Redesigning a nanobody against Nitrosomonas sulfide:quinone oxidoreductase

Target sequence, possibly one domain of the enzyme: MSIVTTKLDEKLFITGQISVDDLAEIATAGYQSIICNRPDHEEGETQPTSLELEKAARILGINFIYLPIEVGPVSTRKIESFNKLLTELPGPILAFCNTGNRARALYELN

Starting nanobody: QVQLQESGGGLVMTGGSLRLSCAVSGRTSSTIDKAWFRQAPGKEREFVSGMFARDGSTYSADSVKDRFTISRDKTKNTVYLQMNSLKPEDTAVYYCAAIDFSSRTLIGNLRLYDYWGQGTQVTVSS

Backbone model:
């Protein structure tokens, strides 16, 4: 099933939770990097782990970064790490959490 | 916040061994990868060995992977670098570093590390 993305910047797109099966589509769309902002185990067995997603992304040549953002106040360090990643990673970059809203908030708090 | 303090450096003869320690204080998180870097005089700081927080697996630079082993003691919040079969080219200041995210492809990218210790000198003499 096709994923729905929103463009925030020349380099940055966001989406909701992805699955291992989505990675082929993500690769075909030309994404070079994925940032996982969703903490592992937020949703029982229906949520793929960041390790499973990273393993599949690496096979496809996509950089994968686990930068989890918990519900609640976002630390300055997490914002700084996200901004460093946007600078250092090859784009296009796809950031995701459950709905994309935390990834959007990281970008906009900058 | 994560604070890092290295110890265990010193002078050692070629072929000898040293174990470096990195005491980790502050936030202890399953999402904070840790690594050792080193910087020889007049050279760029370079990756030595790293440990992935999510699964405890390790990765070492090719130049040291048969001789250096990274490990941890979770009860003491301490990361170690066991350095065996030391050579004069291993002479450097060794830094413990940590990062607020986890990635197998980026563990060696020093520009992404936010937390650094002050360093400990290792000198390998002939």
């Amino acid at each position: 099933m096709s994923i729905v993305t929103t463009k925030l910047d020349e380099k940055l797109f966001i989406t909701g939770q992805i699955s291992v099966d989505d990675l082929a589509e993500i690769a075909t769309a030309g994404y070079q990097s994925i940032i996982c902002n969703r903490p592992d185990h937020e949703e029982g067995e229906t949520q793929p782990t960041s390790l499973e997603l990273e393993k599949a992304a690496r096979i496809l040549g996509i950089n994968f970064i686990y930068l989890p953002i918990e519900v609640g106040p976002v630390s300055t360090r997490k914002i700084e790490s996200f901004n460093k990643l946007l600078t250092e990673l090859p784009g296009p970059i796809l950031a995701f959490c459950n709905t994309g809203n935390r990834a959007r908030a990281l970008y906009e708090l900058n | 916040q994560v604070q890092l303090q290295e110890s265990g450096g010193g002078l050692v003869m070629t072929g000898g061994s040293l174990r470096l320690s990195c005491a980790v204080s502050g936030r202890t998180s399953s999402t904070i990868d840790k690594a050792w870097f080193r910087q020889a005089p007049g050279k760029e700081r370079e990756f030595v060995s790293g440990m992935f927080a999510r699964d405890g697996s390790t990765y070492s630079a090719d130049s040291v992977k048969d001789r250096f082993t990274i490990s941890r003691d979770k009860t003491k919040n301490t990361v170690y670098l066991q350095m065996n079969s030391l050579k004069p080219e291993d002479t450097a200041v060794y830094y413990c570093a940590a990062i607020d995210f986890s990635s197998r492809t980026l563990i060696g990218n020093l520009r992404l590390y936010d937390y650094w210790g002050q360093g400990t000198q290792v000198t390998v003499s002939s």

Numbering is sequential along each chain, rather than by an antibody scheme. The site on the target centres on a strand, Asn63 to Tyr66, followed by Leu67. One flanking helix presents Leu51, Glu54 and Arg58, and another presents Arg77, Ser81, Lys84, Leu85 and Glu88. The nanobody's CDR3 reaches across all three, while CDR2 sits near the target's Leu51. All structures and effects on binding here are computed, not measured.

1. Asp100→Glu + Leu112→Met. In CDR3, Asp100 only grazes the target's Leu67, Arg77, Lys78 and Ser81, while Leu112 rests on its Lys84 and Glu88. The variant outperforms the start in silico and becomes the current lead. Glu100 packs against the target's Arg77, and Met112 adds its Leu85. Extra reach may help at either position.

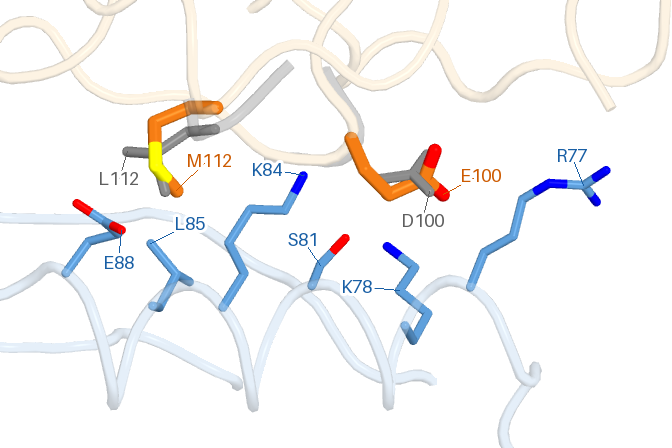
Asp100→Glu and Leu112→Met near the target's Arg77, Lys84, Leu85 and Glu88, with old side chains gray, new ones orange and target residues blue. The close-ups each come from a single predicted structure, whose polar contacts are dashed; the description keeps to bonds found in a majority of the models.

2. Ser102→Lys + Arg111→Lys. Ser102 lies against the target's Tyr66, hydrogen-bonded backbone to backbone, and Arg111 forms a salt bridge with its Glu88. This pair ranks far worse and is dropped. Lys102 keeps the Tyr66 contacts, but Lys111 loses the bridge, and the nanobody's Ser103 loses its hydrogen bond to the target's Phe64. Either change could be responsible.

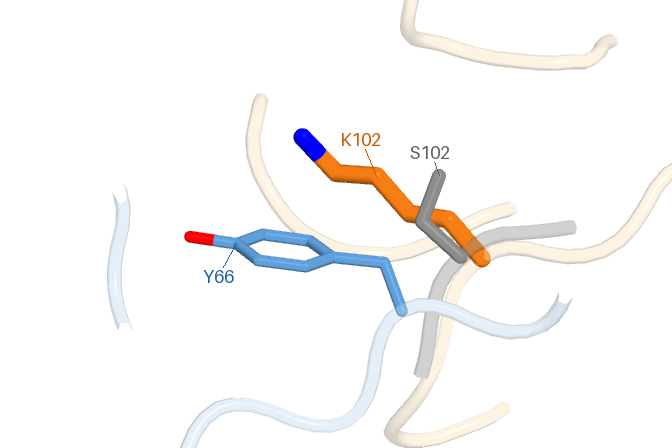
Ser102→Lys beside the target's Tyr66.

3. Arg54→Gln + Met112→Lys. Arg54, in CDR2, packs on the target's Leu51 and Tyr66, hydrogen-bonds to Ser50 and pairs with Glu54. Met112 covers the target's Lys84, Leu85 and Glu88. The changes are predicted to destabilize the complex severely and are not kept. The variant cannot be placed reliably, so its contacts offer no explanation.

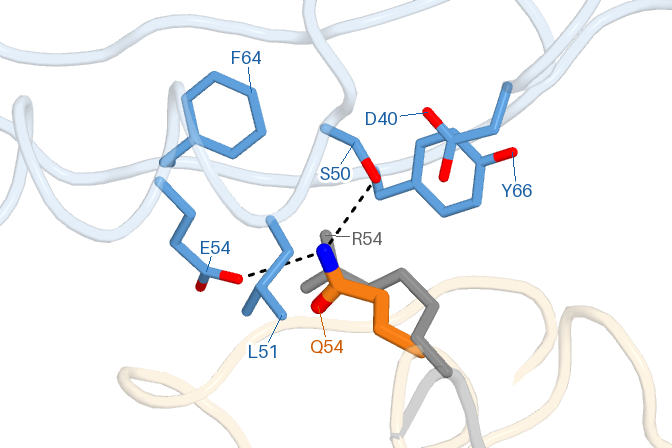
Arg54→Gln with the target's Ser50, Leu51, Glu54 and Tyr66.

4. Arg54→Leu. The same arginine, with its polar links to the target's Ser50 and Glu54, is now replaced alone. The variant ranks better and takes over as the current lead. Leu54 packs on the target's Ser50, Leu51 and Tyr66, and the nanobody's Phe52 settles against Glu54. Compact hydrophobic cover probably suits this patch better than an exposed salt bridge does.

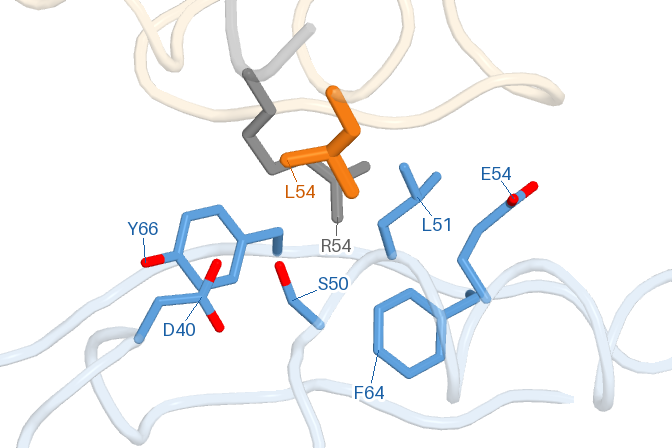
Arg54→Leu with the target's Ser50, Leu51, Glu54 and Tyr66.

5. Asn109→Arg. This CDR3 asparagine just brushes the target's Glu88. The ranking hardly moves, and the current lead stands. Arg109 does form a salt bridge with Glu88, but such a pair may only repay the cost of shedding water.

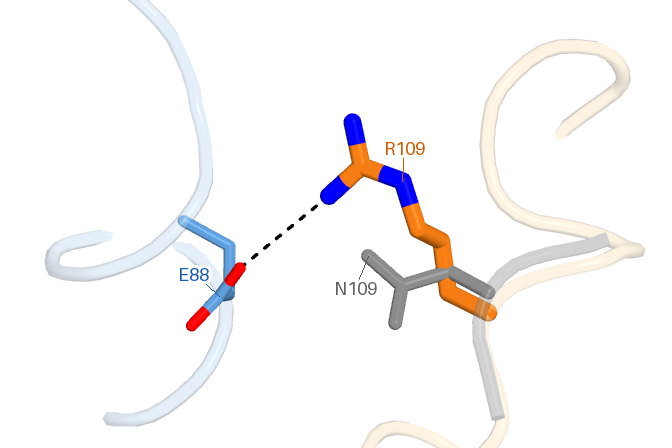
Asn109→Arg near the target's Glu88.

6. Phe101→Met. The CDR3 phenylalanine sits on the target's Ile65, Leu67, Ser81 and Leu85, a mostly hydrophobic patch between strand and helix. The variant ties in silico, and Phe101 stays. Methionine reaches the same residues, suggesting that nonpolar bulk matters more here than aromaticity.

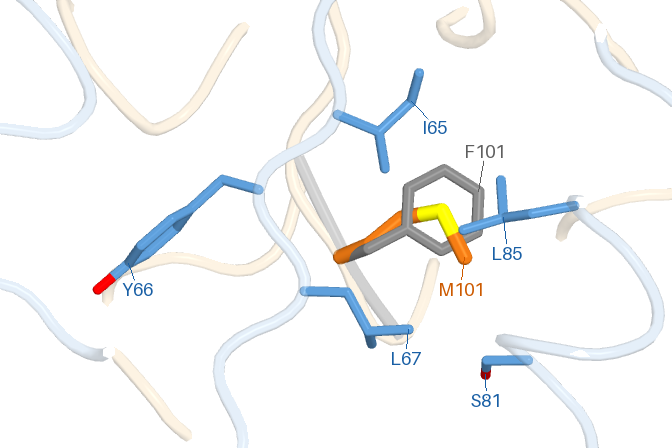
Phe101→Met among the target's Ile65, Leu67, Ser81 and Leu85.

7. Phe52→Ser + Phe101→Leu + Tyr115→Phe. Phe52 leans on the target's Glu54, Phe101 fills the hydrophobic patch, and Tyr115 lies against the target's Arg77. Predicted binding is about the same, so none is adopted. Ser52 makes no lasting contact, Leu101 holds only the target's Leu67 and Leu85, and Phe115 stays on Arg77. A new hydrogen bond from the nanobody's Asn109 to the target's Glu88 may offset some lost packing.

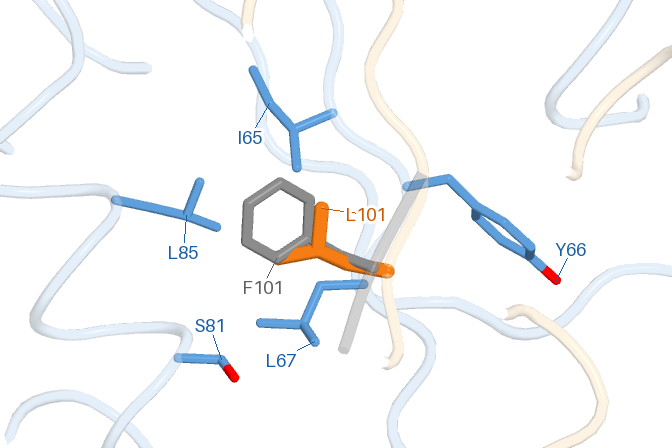
Phe101→Leu among the target's Ile65, Leu67, Ser81 and Leu85.

8. Arg104→Asp. This CDR3 arginine forms a salt bridge with the target's Glu54 while packing against the like-charged Arg58. The reversal is expected to hurt badly, and Arg104 is retained. Asp104 pairs with Arg58 but now faces the negative Glu54, and the nanobody's Leu54 and Asp55 lose the target's Leu51. The long, positive side chain may help seat CDR2 on this helix.

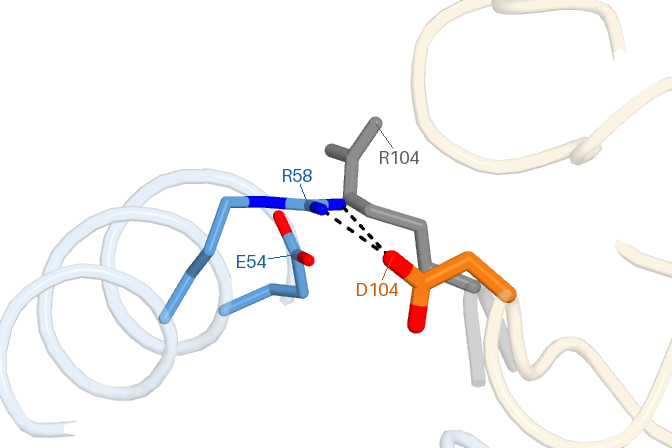
Arg104→Asp beside the target's Glu54 and Arg58.

9. Tyr115→Gln. The tyrosine, at the end of CDR3, packs on the target's Arg77. The variant ranks level with the current lead and is set aside. Glutamine packs there too, so the ring seems dispensable. The nanobody's Gln1 gains a hydrogen bond to Arg77, while its Asp114 loses a salt bridge to the target's Lys84.

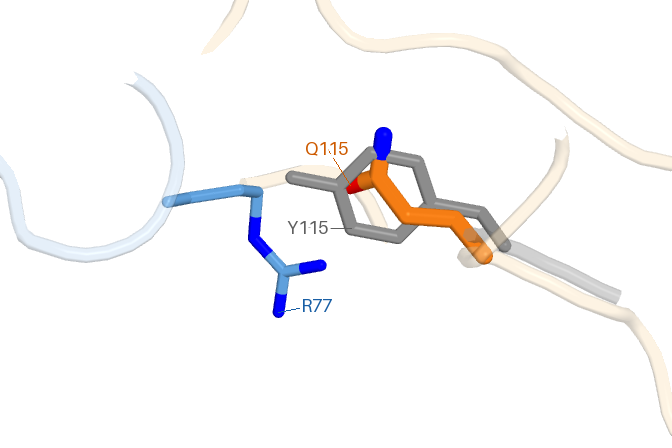
Tyr115→Gln beside the target's Arg77.

10. Phe101→His + Leu106→Ile + Asn109→Tyr. Phe101 occupies the hydrophobic patch, Leu106 skims the target's Ile65, Leu85 and Leu89, and Asn109 skims its Glu88. The combination underperforms in silico and is discarded. His101 keeps the hydrophobic contacts and hydrogen-bonds to the target's Ser81, Ile106 packs on its Leu89, and Tyr109 remains peripheral. Burying a polar ring is a plausible cost, though that change is not isolated.

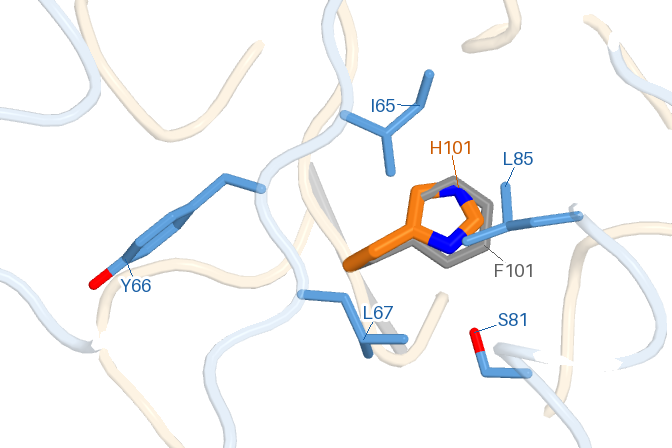
Phe101→His among the target's Ile65, Leu67, Ser81 and Leu85.

11. Leu54→Lys. Leu54 covers the target's Ser50, Leu51 and Tyr66. Lysine ranks far worse, so leucine stays. Lys54 leaves the patch for a salt bridge with the target's Asp40, and the nanobody's Phe52 and Asp55 lose their packing too. The original arginine was also positive but still lay on Leu51 and Tyr66, so lost cover is a likelier cause than charge alone.

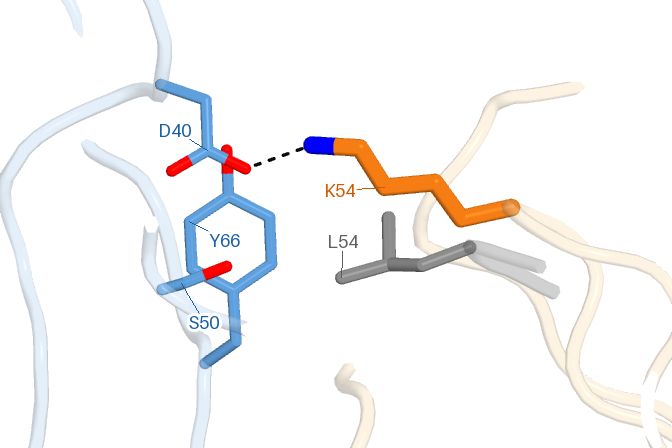
Leu54→Lys with the target's Asp40, Ser50 and Tyr66, the old binder laid onto the new pose.

12. Thr105→Ala + Asn109→Arg. In CDR3, Thr105 rests on the target's Asn63, and Asn109 sits at the fringe of its Glu88. The pair is expected neither to help nor to hurt and is not kept. Ala105 largely lets go of Asn63, and Arg109 again bridges to Glu88. Since Arg109 alone is neutral, the threonine contact probably contributes little.

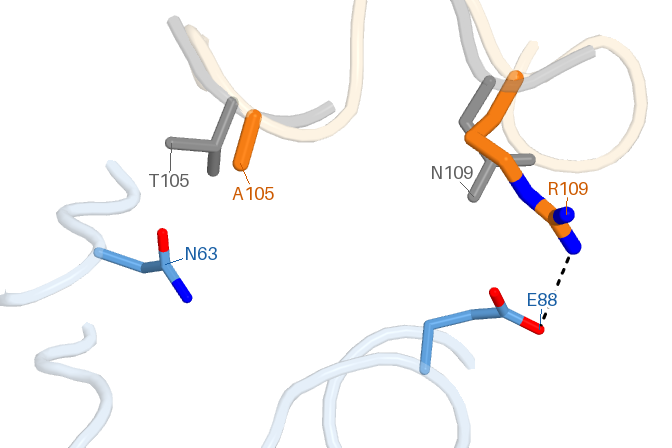
Thr105→Ala and Asn109→Arg near the target's Asn63 and Glu88.

13. Thr28→Gly + Ile99→Leu + Ile107→Leu. Thr28 is in CDR1 and the isoleucines are in CDR3, and none touches the target consistently. Together the changes are predicted to stabilize the complex, making this the current lead. The new residues also stay clear of the target, so contacts do not explain the gain. Removing β-branched side chains might ease the loop conformations.

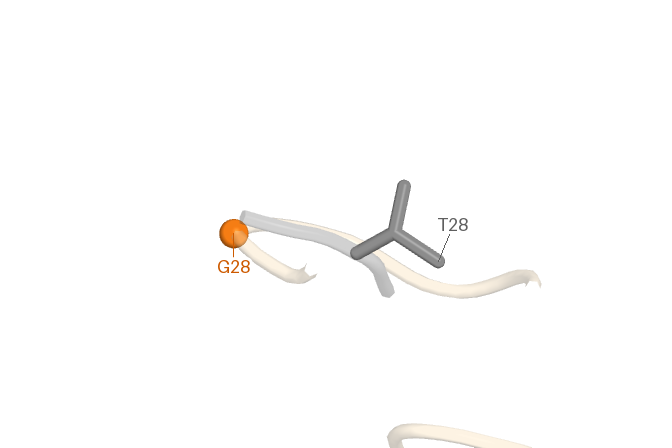
Thr28→Gly, with the old binder laid onto the new pose and no target residue close enough to draw.

14. Asp55→Ile + Ser102→Gln. Asp55, in CDR2, packs on the target's Leu51, and Ser102 makes its backbone bond to Tyr66. The variant underperforms by a wide margin in silico and is dropped. Both contacts survive, but Gln102 now packs on Tyr66 while the nanobody's Leu54 loses it. A larger residue at 102 may crowd that ring, which would also fit the lysine variant, though neither is tested alone.

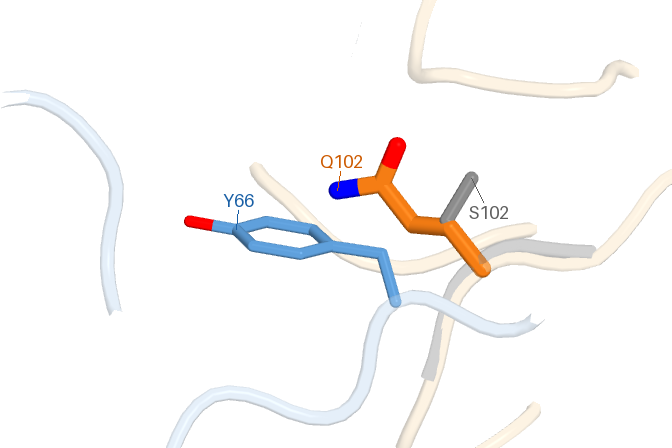
Ser102→Gln beside the target's Tyr66.

15. Arg111→Val. Arg111 has a backbone hydrogen bond to the target's Lys84 and a salt bridge to its Glu88. The ranking is essentially unchanged, and the current lead holds. Valine keeps the backbone bond without the bridge, which therefore seems expendable. That shifts suspicion in variant 2 toward Ser102→Lys.

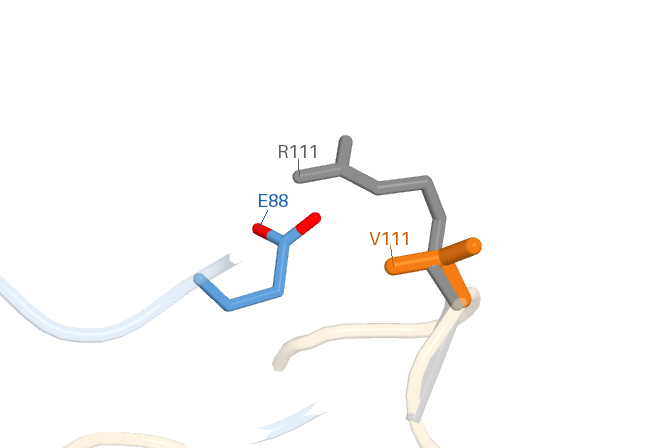
Arg111→Val near the target's Glu88.

16. Phe101→Trp + Tyr113→Lys. Phe101 packs on the target's Ile65, Leu67 and Leu85, while Tyr113, also in CDR3, has no persistent target contact. The pair ranks far worse and is not adopted. No trustworthy pose emerges, so the cause is unresolved. Tryptophan may overfill the patch, or the loop may need Tyr113 for support.

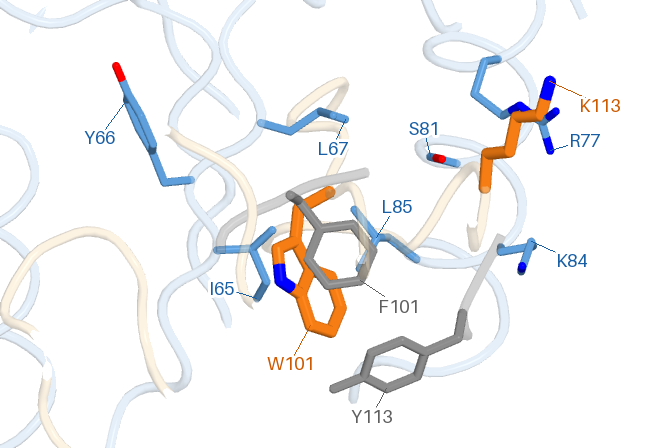
Phe101→Trp and Tyr113→Lys with the target's Ile65, Leu67, Arg77 and Leu85, the variant laid onto the earlier design's pose.

Variant 13 is the best overall, ranking far better than the start with a confidently predicted interface. It carries Thr28→Gly + Arg54→Leu + Ile99→Leu + Asp100→Glu + Ile107→Leu + Leu112→Met.

Final nanobody: QVQLQESGGGLVMTGGSLRLSCAVSGRGSSTIDKAWFRQAPGKEREFVSGMFALDGSTYSADSVKDRFTISRDKTKNTVYLQMNSLKPEDTAVYYCAALEFSSRTLLGNLRMYDYWGQGTQVTVSS

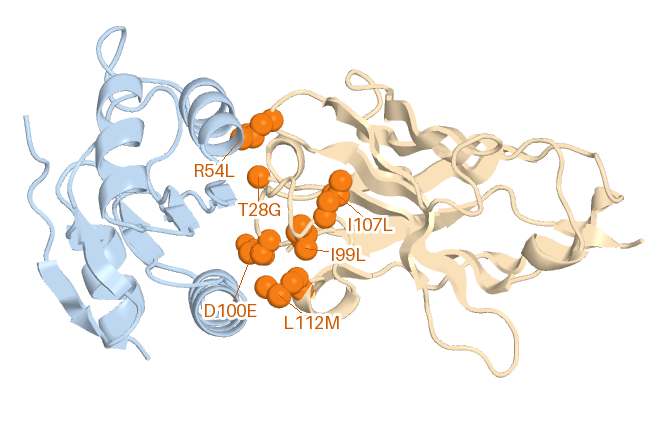
The final complex, with the target pale blue, the binder pale orange and side chains that differ from the start as orange spheres.

The predictions favor hydrophobic cover on both sides of the target's strand. That means leucine at nanobody position 54 for the target's Leu51 and Tyr66, and phenylalanine or methionine at 101 for its Ile65, Leu67 and Leu85. Between them, they favor keeping the small Ser102, backbone-bonded to Tyr66, along with Arg104 facing the target's Glu54. On the other helix, the best model has Glu100 pairing with the target's Lys78, Asp114 with its Lys84, and Met112 packed on its Leu85.

Salt bridges to the target's Glu88 and an aromatic ring at nanobody position 115 appear optional. The clearest things to avoid in the nanobody are lysine at 54 and aspartate at 104. Larger residues at 102, histidine or tryptophan at 101, glutamine at 54 and lysine at 112 are also suspect, though each is seen only alongside other changes.